User: The target is a metal-binding protein from Alphaproteobacteria, possibly a single domain of it, and the binder is an antibody Fv.

Target sequence: MADASAPVELLVCTTCRAGQPTDAEGPRPGTQLFDALGASDLPDNVTIKGVECFSNCDFGCSITVRGGDERWTYVYGNFTGADDAELVADGITKYAATADGLVPWRERSTHFRKNCIARIPPLEIPE

Starting antibody: VH: EVQLQQSGAELVRPGALVKLSCKASGFTFARSFIHWVKQRPEQGLELIGWILPGVSITIYDPKFQDKASITADTSSNTAYLQLSSLTSEDTAVYYCARYRFMRFDYWGQGTTLTVSS VL: DIKMTQSPSSMSASLGESVTITCKASRDIDDQLSWYQQKPWKSPKTLIYYASTLKDGVPSRFSGSGSGQDYSLTISSLESDDTATYYCLQNYKSPRTFGSGTKLELK

Predicted complex (target, then binder):
């Protein structure tokens, strides 16, 4: 049954440098974003997973949000690290509240409106 | 019920250090974005920074980077604002607030700090 | 930093009048603006977010409008309870910044 309680996965690129030099000290910006999101208050149906590289490492961190057979899958980029944790937590919470993954345009933050890399239709194909 | 209970008024001398507290109840403190806000009568509201207490990640407005230190104790559900090298410009009311859904949804009652020689 | 220029700094109006408070951002903030009310000796409270969305429990005589760099809060049919200072806040880019405030008094 398709409803807003269906599981949601938030995939975070943990190897992302967000444009930092390869010799930069400290944890990578992608890992910092992943850790902050894992420690934040997200809906119970959201699972956060670290993944390697979405081929966007030099220009910003990327995330993918997907959930169930009936939700659209979205890839977003140009995050800078833990600074964006509030922003991502808000966007994922709104996504998780939908049955189809389609958050109303006005309820999307500017970052999510302007930095969508890919929009992938639901896996389930009606006959 | 969500509550943010702040510590009482402080009167301190210039050059001193003060630590203000904000005790949370009614929500998962460790996983919430807690902000500190400064209010002076003629200057309005200014954001100081925020903390995600469970991992102690903090972000500061650049103008407060050398003035303020934000910490939290998840065992007591309490956020702290430490202000150093106090001057008369630090005389203000300080609020803690929870930020969620692109707005501040709950505020503490405020703590008045007076810096006077 | 994004500067928020709020006007007027203070105003007086009579019961039942309609007033408008404005907030101009130093750049396009794409409707990422909220309005707060602060009564004397009280903490601020949210009135409006996303430029025009009324928070649950806020009277419908409050409304928000605008886009781009130019935003407004309108209070219709003023009541005595509306005596307060009003602030805008941009949520577009860190650091988030408030307007300087508008003190509203009833005549």
């Amino acid at each position: 049954m398709a409803d807003a309680s269906a599981p949601v996965e938030l995939l975070v690129c943990t190897t992302c440098r967000a444009g930092q030099p390869t010799d930069a000290e400290g944890p990578r910006p992608g890992t910092q974003l992943f850790d902050a999101l894992g420690a934040s208050d997200l809906p119970d149906n959201v699972t956060i997973k670290g993944v390697e590289c979405f081929s966007n490492c030099d220009f910003g961190c990327s995330i993918t949000v997907r959930g169930g057979d009936e939700r659209w899958t979205y890839v977003y980029g140009n995050f800078t690290g833990a600074d964006d944790a509030e922003l991502v937590a808000d966007g994922i919470t709104k996504y998780a509240a939908t049955a189809d993954g389609l958050v109303p345009w006005r309820e999307r933050s500017t970052h999510f409106r302007k930095n969508c890399i890919a929009r992938i239709p639901p896996l389930e194909i009606p006959e | 019920e969500v509550q943010l209970q702040q510590s009482g008024a402080e009167l301190v001398r210039p050059g001193a250090l003060v630590k203000l507290s904000c005790k949370a109840s009614g929500f998962t403190f460790a996983r919430s974005f807690i902000h500190w806000v400064k209010q002076r009568p003629e200057q309005g509201l200014e954001l100081i920074g925020w903390i995600l207490p469970g991992v102690s990640i903090t972000i500061y407005d650049p103008k407060f980077q050398d003035k303020a230190s934000i910490t939290a104790d998840t065992s007591s559900n309490t956020a702290y604002l430490q202000l150093s090298s106090l001057t008369s410009e630090d005389t203000a009311v300080y609020y803690c607030a929870r930020y969620r859904f692109m707005r501040f949804d709950y505020w503490g009652q405020g703590t008045t700090l007076t810096v006077s020689s | 930093d994004i500067k928020m220029t709020q006007s007027p700094s203070s105003m007086s109006a009579s019961l039942g009048e309609s007033v408008t408070i404005t907030c101009k951002a130093s750049r396009d903030i794409d409707d990422q603006l909220s309005w707060y009310q602060q009564k004397p000796w009280k903490s601020p409270k949210t009135l409006i977010y996303y430029a025009s969305t009324l928070k649950d429990g806020v009277p419908s005589r409050f409304s928000g409008s605008g886009s781009g760099q130019d935003y407004s809060l309108t209070i219709s049919s003023l009541e005595s309870d509306d005596t307060a200072t009003y602030y805008c806040l941009q949520n577009y880019k860190s650091p988030r910044t408030f307007g300087s405030g508008t003190k509203l008094e009833l005549k």

Where does the antibody sit?

Expert: It covers a site made of helices and loops. The heavy chain (HC) lies against target Ala36 to Asp41 and the acidic stretch around Asp83 and Glu86, while the light chain (LC) reaches target Lys94, Thr110 and Arg113. Antibody residues carry HC or LC here and are numbered sequentially along each chain. All structures and outcomes are model predictions, so experiments might show something different.

User: What happens with HC H35R and HC W50H together?

Expert: The variant ranks lower, so the start remains the running best. Originally, HC His35 hydrogen-bonds to target Glu86, and HC Trp50 rests against the same residue. The variant cannot be placed reliably on the target. Disturbing the surroundings of Glu86 is a plausible cause, though neither swap is isolated.

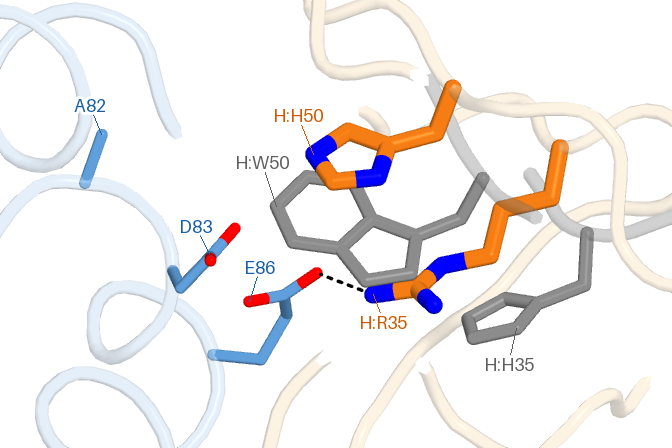
HC W50H and H35R near target Ala82, Asp83 and Glu86, with old side chains gray, new ones orange and target residues blue. Here and below, any dashes link polar atoms that lie close in one sampled model; the text follows the consensus of the predictions, so the two can differ.

User: What about HC S32Y?

Expert: On the starting design, it is predicted to be severely damaging and is dropped. HC Ser32, in CDR-H1, has no consistent target contact, and the tyrosine variant has no dependable pose, so the contacts do not explain the loss.

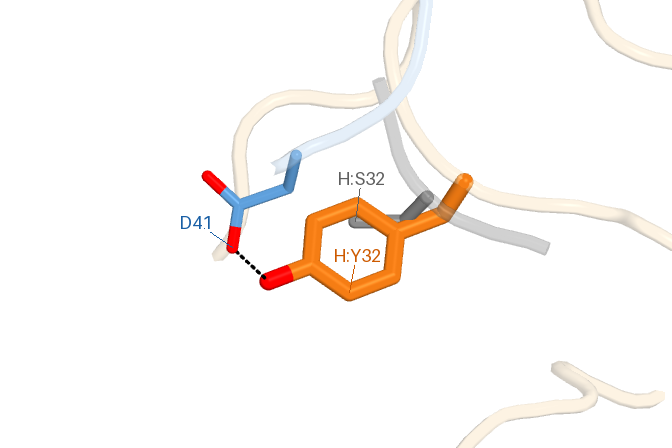
HC S32Y with target Asp41.

User: How does HC A30T with HC R31S fare?

Expert: It ranks far lower than the start. In CDR-H1, HC Ala30 only grazes target Ala39, but HC Arg31 lies along target Ala39 to Asp41 and hydrogen-bonds to the backbone of Ser40 and Asp41. No clear binding arrangement emerges after the swaps. Serine may be too short to replace arginine here, although the threonine could also contribute.

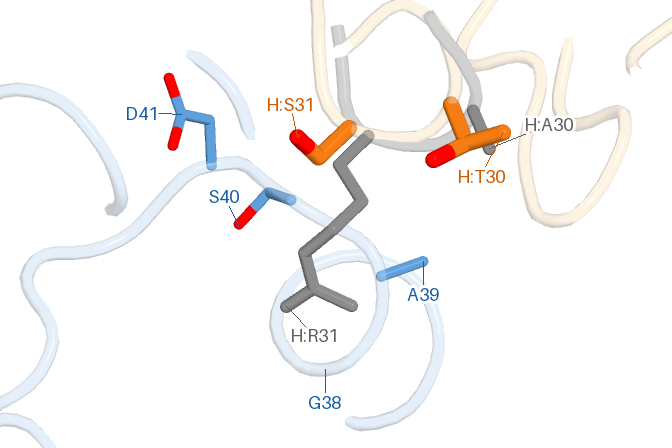
HC R31S and A30T beside target Gly38, Ala39, Ser40 and Asp41.

User: And LC D30G?

Expert: This ranks higher and becomes the running best. LC Asp30, in CDR-L1, hydrogen-bonds to target Thr110 and forms a salt bridge with target Arg113, whereas glycine merely brushes Thr110. Its neighbours take up new contacts: LC Asp31 pairs with target Arg113, LC Asp28 with target Lys114, and LC Gln32 bonds to the backbone of target Thr110. Some packing by HC Trp50, Ile59 and Phe101 is lost. Glycine's small size and flexibility may let the loop settle more comfortably.

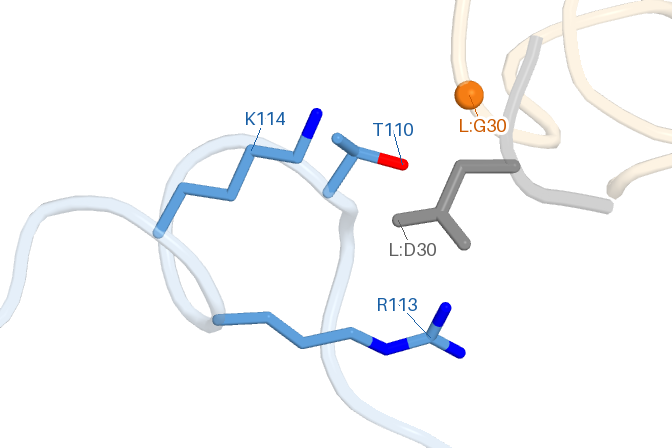
LC D30G with target Thr110, Arg113 and Lys114.

User: What do HC R31L and HC F33L do on that background?

Expert: They are predicted to be highly damaging and are not kept. In the running best, HC Arg31 bonds to the target backbone at Ser40 and Asp41, and HC Phe33 sits against target Ser40, Ala85 and Glu86. The variant's placement is uncertain. Leucine offers neither arginine's polar tip nor phenylalanine's flat ring, and either loss could matter.

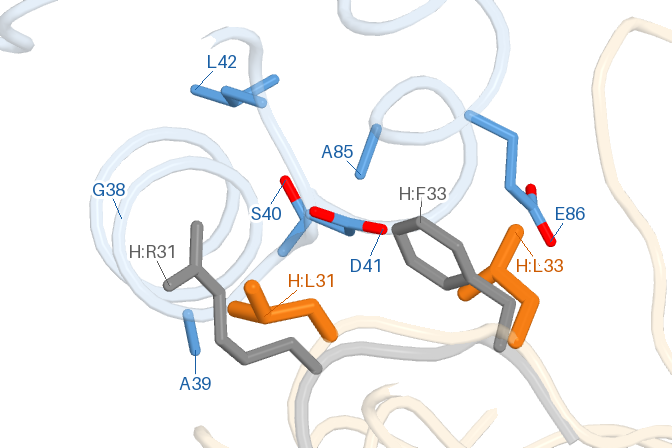
HC R31L and F33L overlaid on the earlier design's pose, near target Ser40, Asp41, Ala85 and Glu86.

User: How about HC F33I with LC Y50M?

Expert: That pair ranks far below the running best. It removes the HC Phe33 ring along with LC Tyr50 of CDR-L2, which hydrogen-bonds to target Asp90 and Lys94 and touches Ser109. Methionine cannot reproduce the hydroxyl's bonds, but without a trustworthy pose or separate variants, the loss cannot be assigned to either swap.

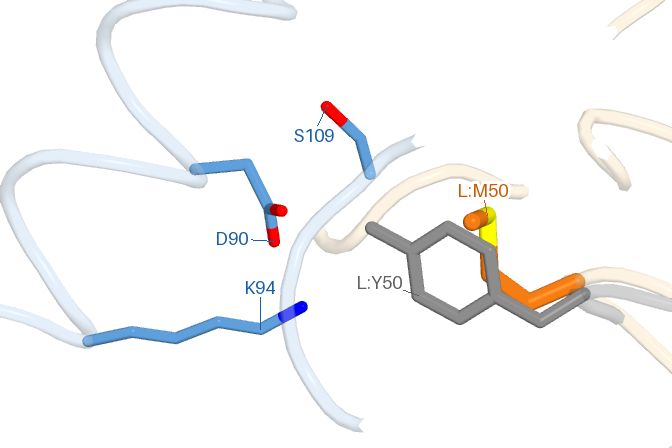
LC Y50M overlaid on the earlier design's pose, with target Asp90, Lys94 and Ser109.

User: What if HC S32Y comes with LC Q32D?

Expert: The combination is predicted to be advantageous, and both swaps join the running best. Unlike the serine, HC Tyr32 presses against target Asp41 and hydrogen-bonds to it. LC Asp32 keeps glutamine's bond to the backbone of target Thr110, and also bonds to and packs against that threonine. Elsewhere, HC Trp50 and Ile59 meet target Asp83, and HC Arg100 gains a bond to the backbone of target Asp41.

Since HC S32Y alone ranks far lower on the start, its effect appears to depend on context. LC D30G, LC Q32D or both could make the difference.

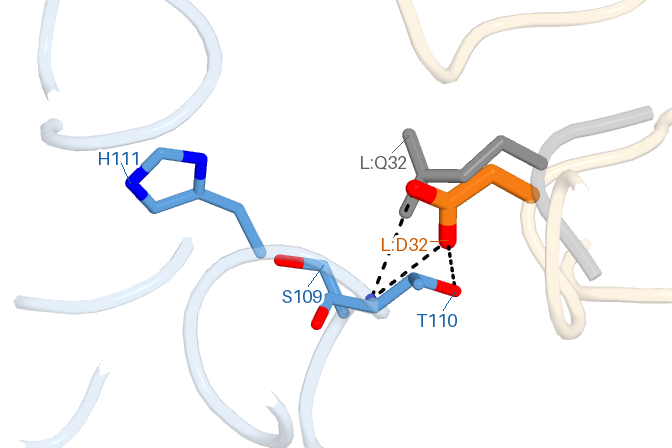
LC Q32D beside target Ser109, Thr110 and His111.

User: What is the prediction for HC R100P?

Expert: It ranks much lower, so arginine stays. HC Arg100, in CDR-H3, holds target Asp41 through a salt bridge, packing and a hydrogen bond to its backbone. The proline variant yields no convincing complex. Proline removes the positive charge and constrains the backbone, so it probably costs the pairing and may also distort the loop.

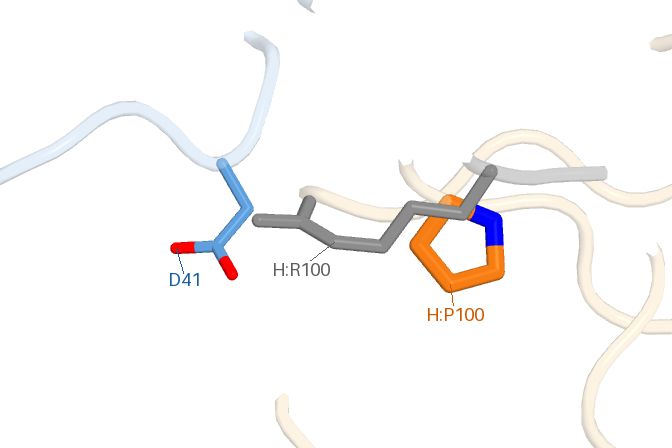
HC R100P with target Asp41.

User: And LC K55Q?

Expert: The swap is predicted to be tolerated, leaving the ranking about level, and is not carried forward. Neither lysine nor glutamine makes lasting contact with the target from this CDR-L2 position, which likely explains the indifference.

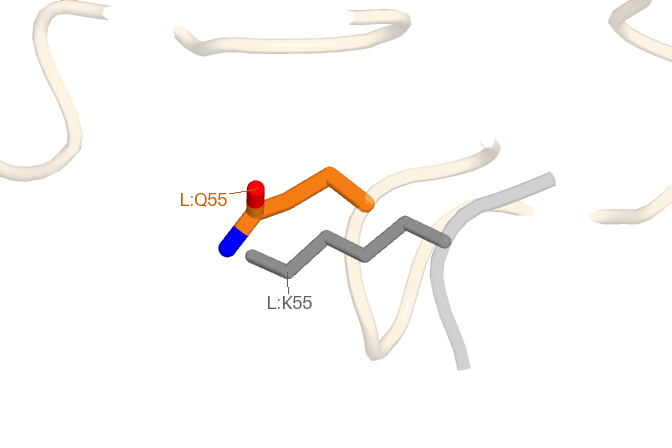
LC K55Q, with no target residue close enough to draw.

User: What does HC G54A do?

Expert: It ranks about the same, so the running best keeps glycine. HC Gly54, in CDR-H2, has no stable contact, and alanine's methyl only skims target Ala39. There seems to be room for it, but little to gain.

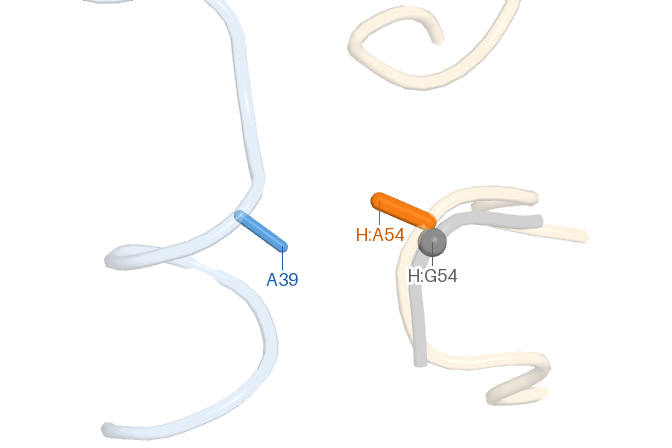
HC G54A near target Ala39.

User: What about its neighbour, HC V55I?

Expert: This variant ranks higher and is the new running best. HC Val55 rests on target Ala39, and isoleucine keeps that contact while reaching target Asp35. Its extra carbon plausibly covers more of the helix surface, outweighing the lost packing between HC Trp50 and target Asp83.

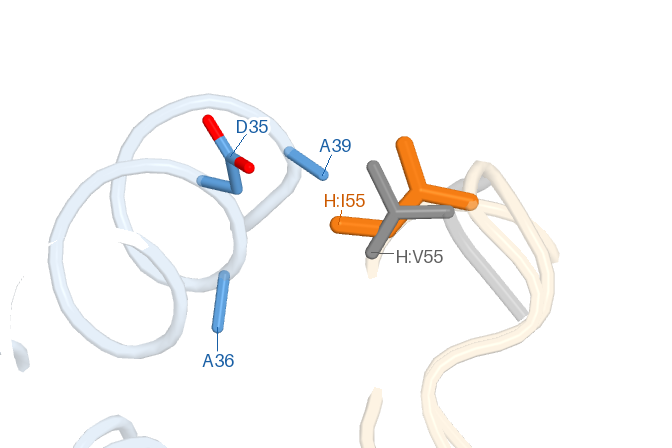
HC V55I with target Asp35, Ala36 and Ala39.

User: How does LC G30N compare?

Expert: It is predicted to be strongly damaging, so glycine remains. Where LC Gly30 hardly meets target Thr110, asparagine packs against and hydrogen-bonds with target Thr110 and Lys114. However, LC Asp28 loses its salt bridge to Lys114, and LC Ile29 loses its backbone bond to Thr110. Glycine outranks both aspartate and asparagine here, suggesting that these side chains make their own contacts at the expense of the surrounding loop.

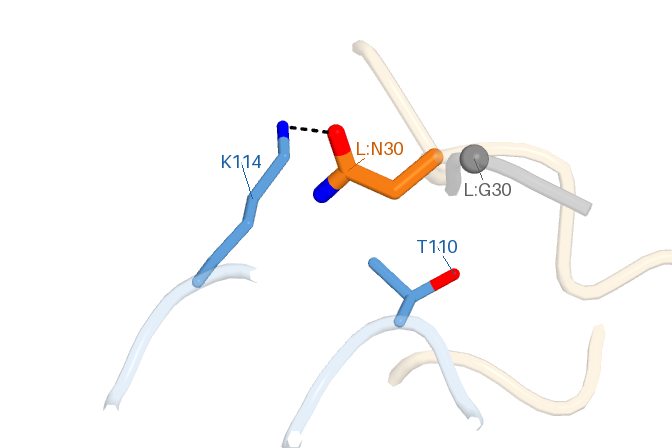
LC G30N beside target Thr110 and Lys114.

User: And HC I57M?

Expert: Methionine is predicted to be advantageous and enters the running best. HC Ile57, in CDR-H2, touches target Ala36, while the longer, flexible methionine also reaches target Gln32. Elsewhere, HC Arg100 gains a salt bridge to target Glu86, HC Phe101 meets target Ala89, and LC Arg96 bonds to the backbone of target Asp83. In exchange, HC Phe33 leaves target Ser40, and LC Ile29 and Asp32 lose bonds to target Thr110. The benefit may combine wider helix coverage with a resettling of the interface.

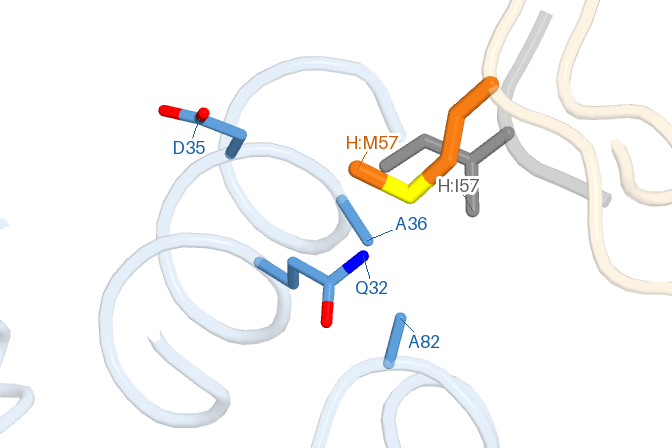
HC I57M with target Gln32, Asp35, Ala36 and Ala82.

User: What comes of LC D31E?

Expert: The ranking is essentially unchanged, and aspartate is retained. LC Glu31 preserves the salt bridge to target Arg113 but gives up aspartate's hydrogen bonds to target Thr110, while HC Arg31 gains a bond to the backbone of target Gly38. Keeping the charge pair may be enough.

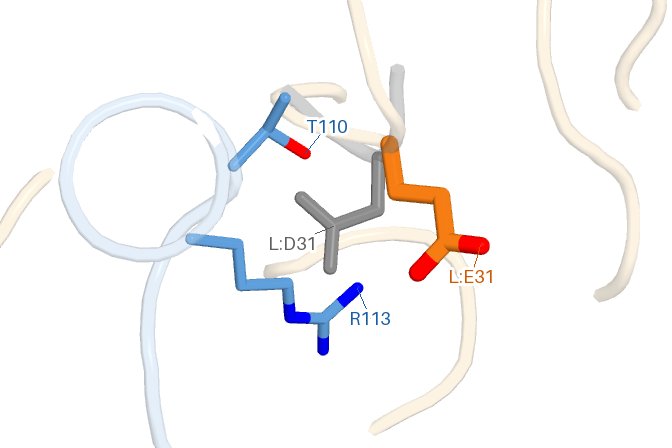
LC D31E near target Thr110 and Arg113.

User: How about LC D28R?

Expert: The charge reversal is predicted to be tolerated, with no clear gain, and is not adopted. In the running best, LC Asp28 now only brushes target Lys114, and arginine finds no steady partner, so this position seems peripheral. Other contacts shift: HC Met102 gains packing against target Asp90, for example, while HC Phe101 loses target Ala89.

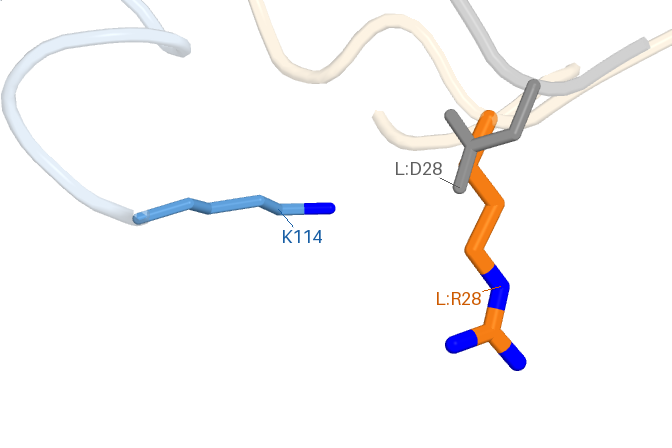
LC D28R with target Lys114.

User: What happens with HC F33Y plus LC D28E?

Expert: The variant ranks lower and is set aside. HC Phe33 contacts target Ala85 and Glu86, but tyrosine keeps only Glu86. LC Glu28 grazes target Lys114 much as aspartate does. CDR-L1 regains bonds to target Thr110, yet HC Phe101 loses target Ala89 and LC Arg96 loses its bond to the backbone of target Asp83. Because LC position 28 accepts even arginine, the added hydroxyl is the likelier cause, though it is not isolated.

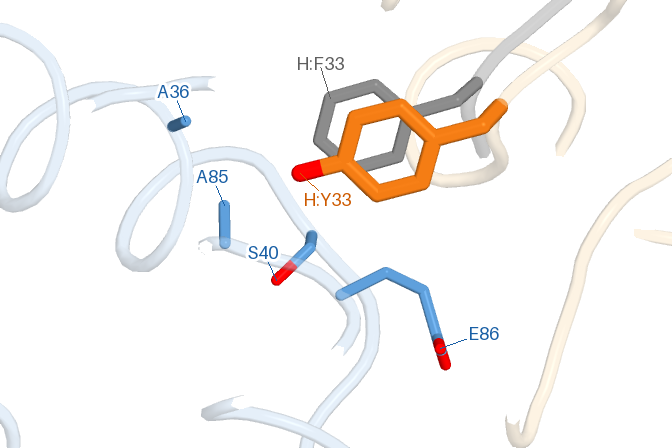
HC F33Y among target Ala36, Ser40, Ala85 and Glu86.

User: And HC F33D with LC D31E?

Expert: These rank far lower, leaving the running best unchanged. Beforehand, HC Phe33 lies against target Ala85 and Glu86, and LC Asp31 engages target Thr110 and Arg113. Afterwards, no pose is reliable. LC D31E alone is tolerated on this same background, which points to HC F33D. Aspartate probably both forfeits the ring's packing and repels target Glu86.

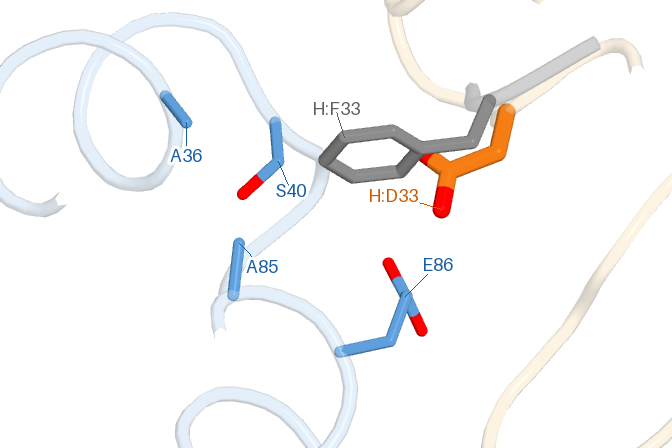
HC F33D overlaid on the earlier design's pose, with target Ala36, Ser40, Ala85 and Glu86.

User: Which design is best overall?

Expert: It carries HC S32Y, V55I and I57M with LC D30G and Q32D. It ranks far higher than the start, and its interface is predicted with confidence.

Final sequences: VH: EVQLQQSGAELVRPGALVKLSCKASGFTFARYFIHWVKQRPEQGLELIGWILPGISMTIYDPKFQDKASITADTSSNTAYLQLSSLTSEDTAVYYCARYRFMRFDYWGQGTTLTVSS VL: DIKMTQSPSSMSASLGESVTITCKASRDIGDDLSWYQQKPWKSPKTLIYYASTLKDGVPSRFSGSGSGQDYSLTISSLESDDTATYYCLQNYKSPRTFGSGTKLELK

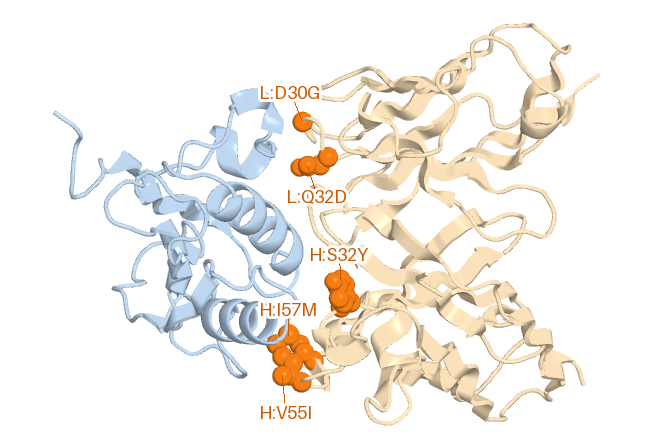
The whole final complex, with the target pale blue, the binder pale orange and side chains that differ from the start as orange spheres.

User: What does this target want from a binder?

Expert: The predictions favor positive charges and hydrogen-bond donors around its acidic residues. HC Arg31, Tyr32 and Arg100 surround target Asp41, though the tyrosine is supported only alongside the light-chain swaps. HC Arg100 also pairs with target Glu86, LC Arg96 pairs with target Asp83, and LC Tyr50 bonds to target Asp90.

For packing, they favor phenylalanine at HC 33 against target Ala85 and Glu86, and longer hydrophobic side chains, HC Ile55 and Met57, along the target helix from Gln32 to Ala39. Near target Thr110 and Arg113, they favor glycine at LC 30 and accept either acidic residue at LC 31.

They argue against proline at HC 100 and aspartate or asparagine at LC 30, despite the direct contacts those two offer. Replacing HC Arg31, HC Phe33, LC Tyr50 or the HC His35 and Trp50 pair also looks risky, although that evidence comes from paired swaps. Among those, the clearest thing to avoid is an acid at HC 33, facing target Glu86.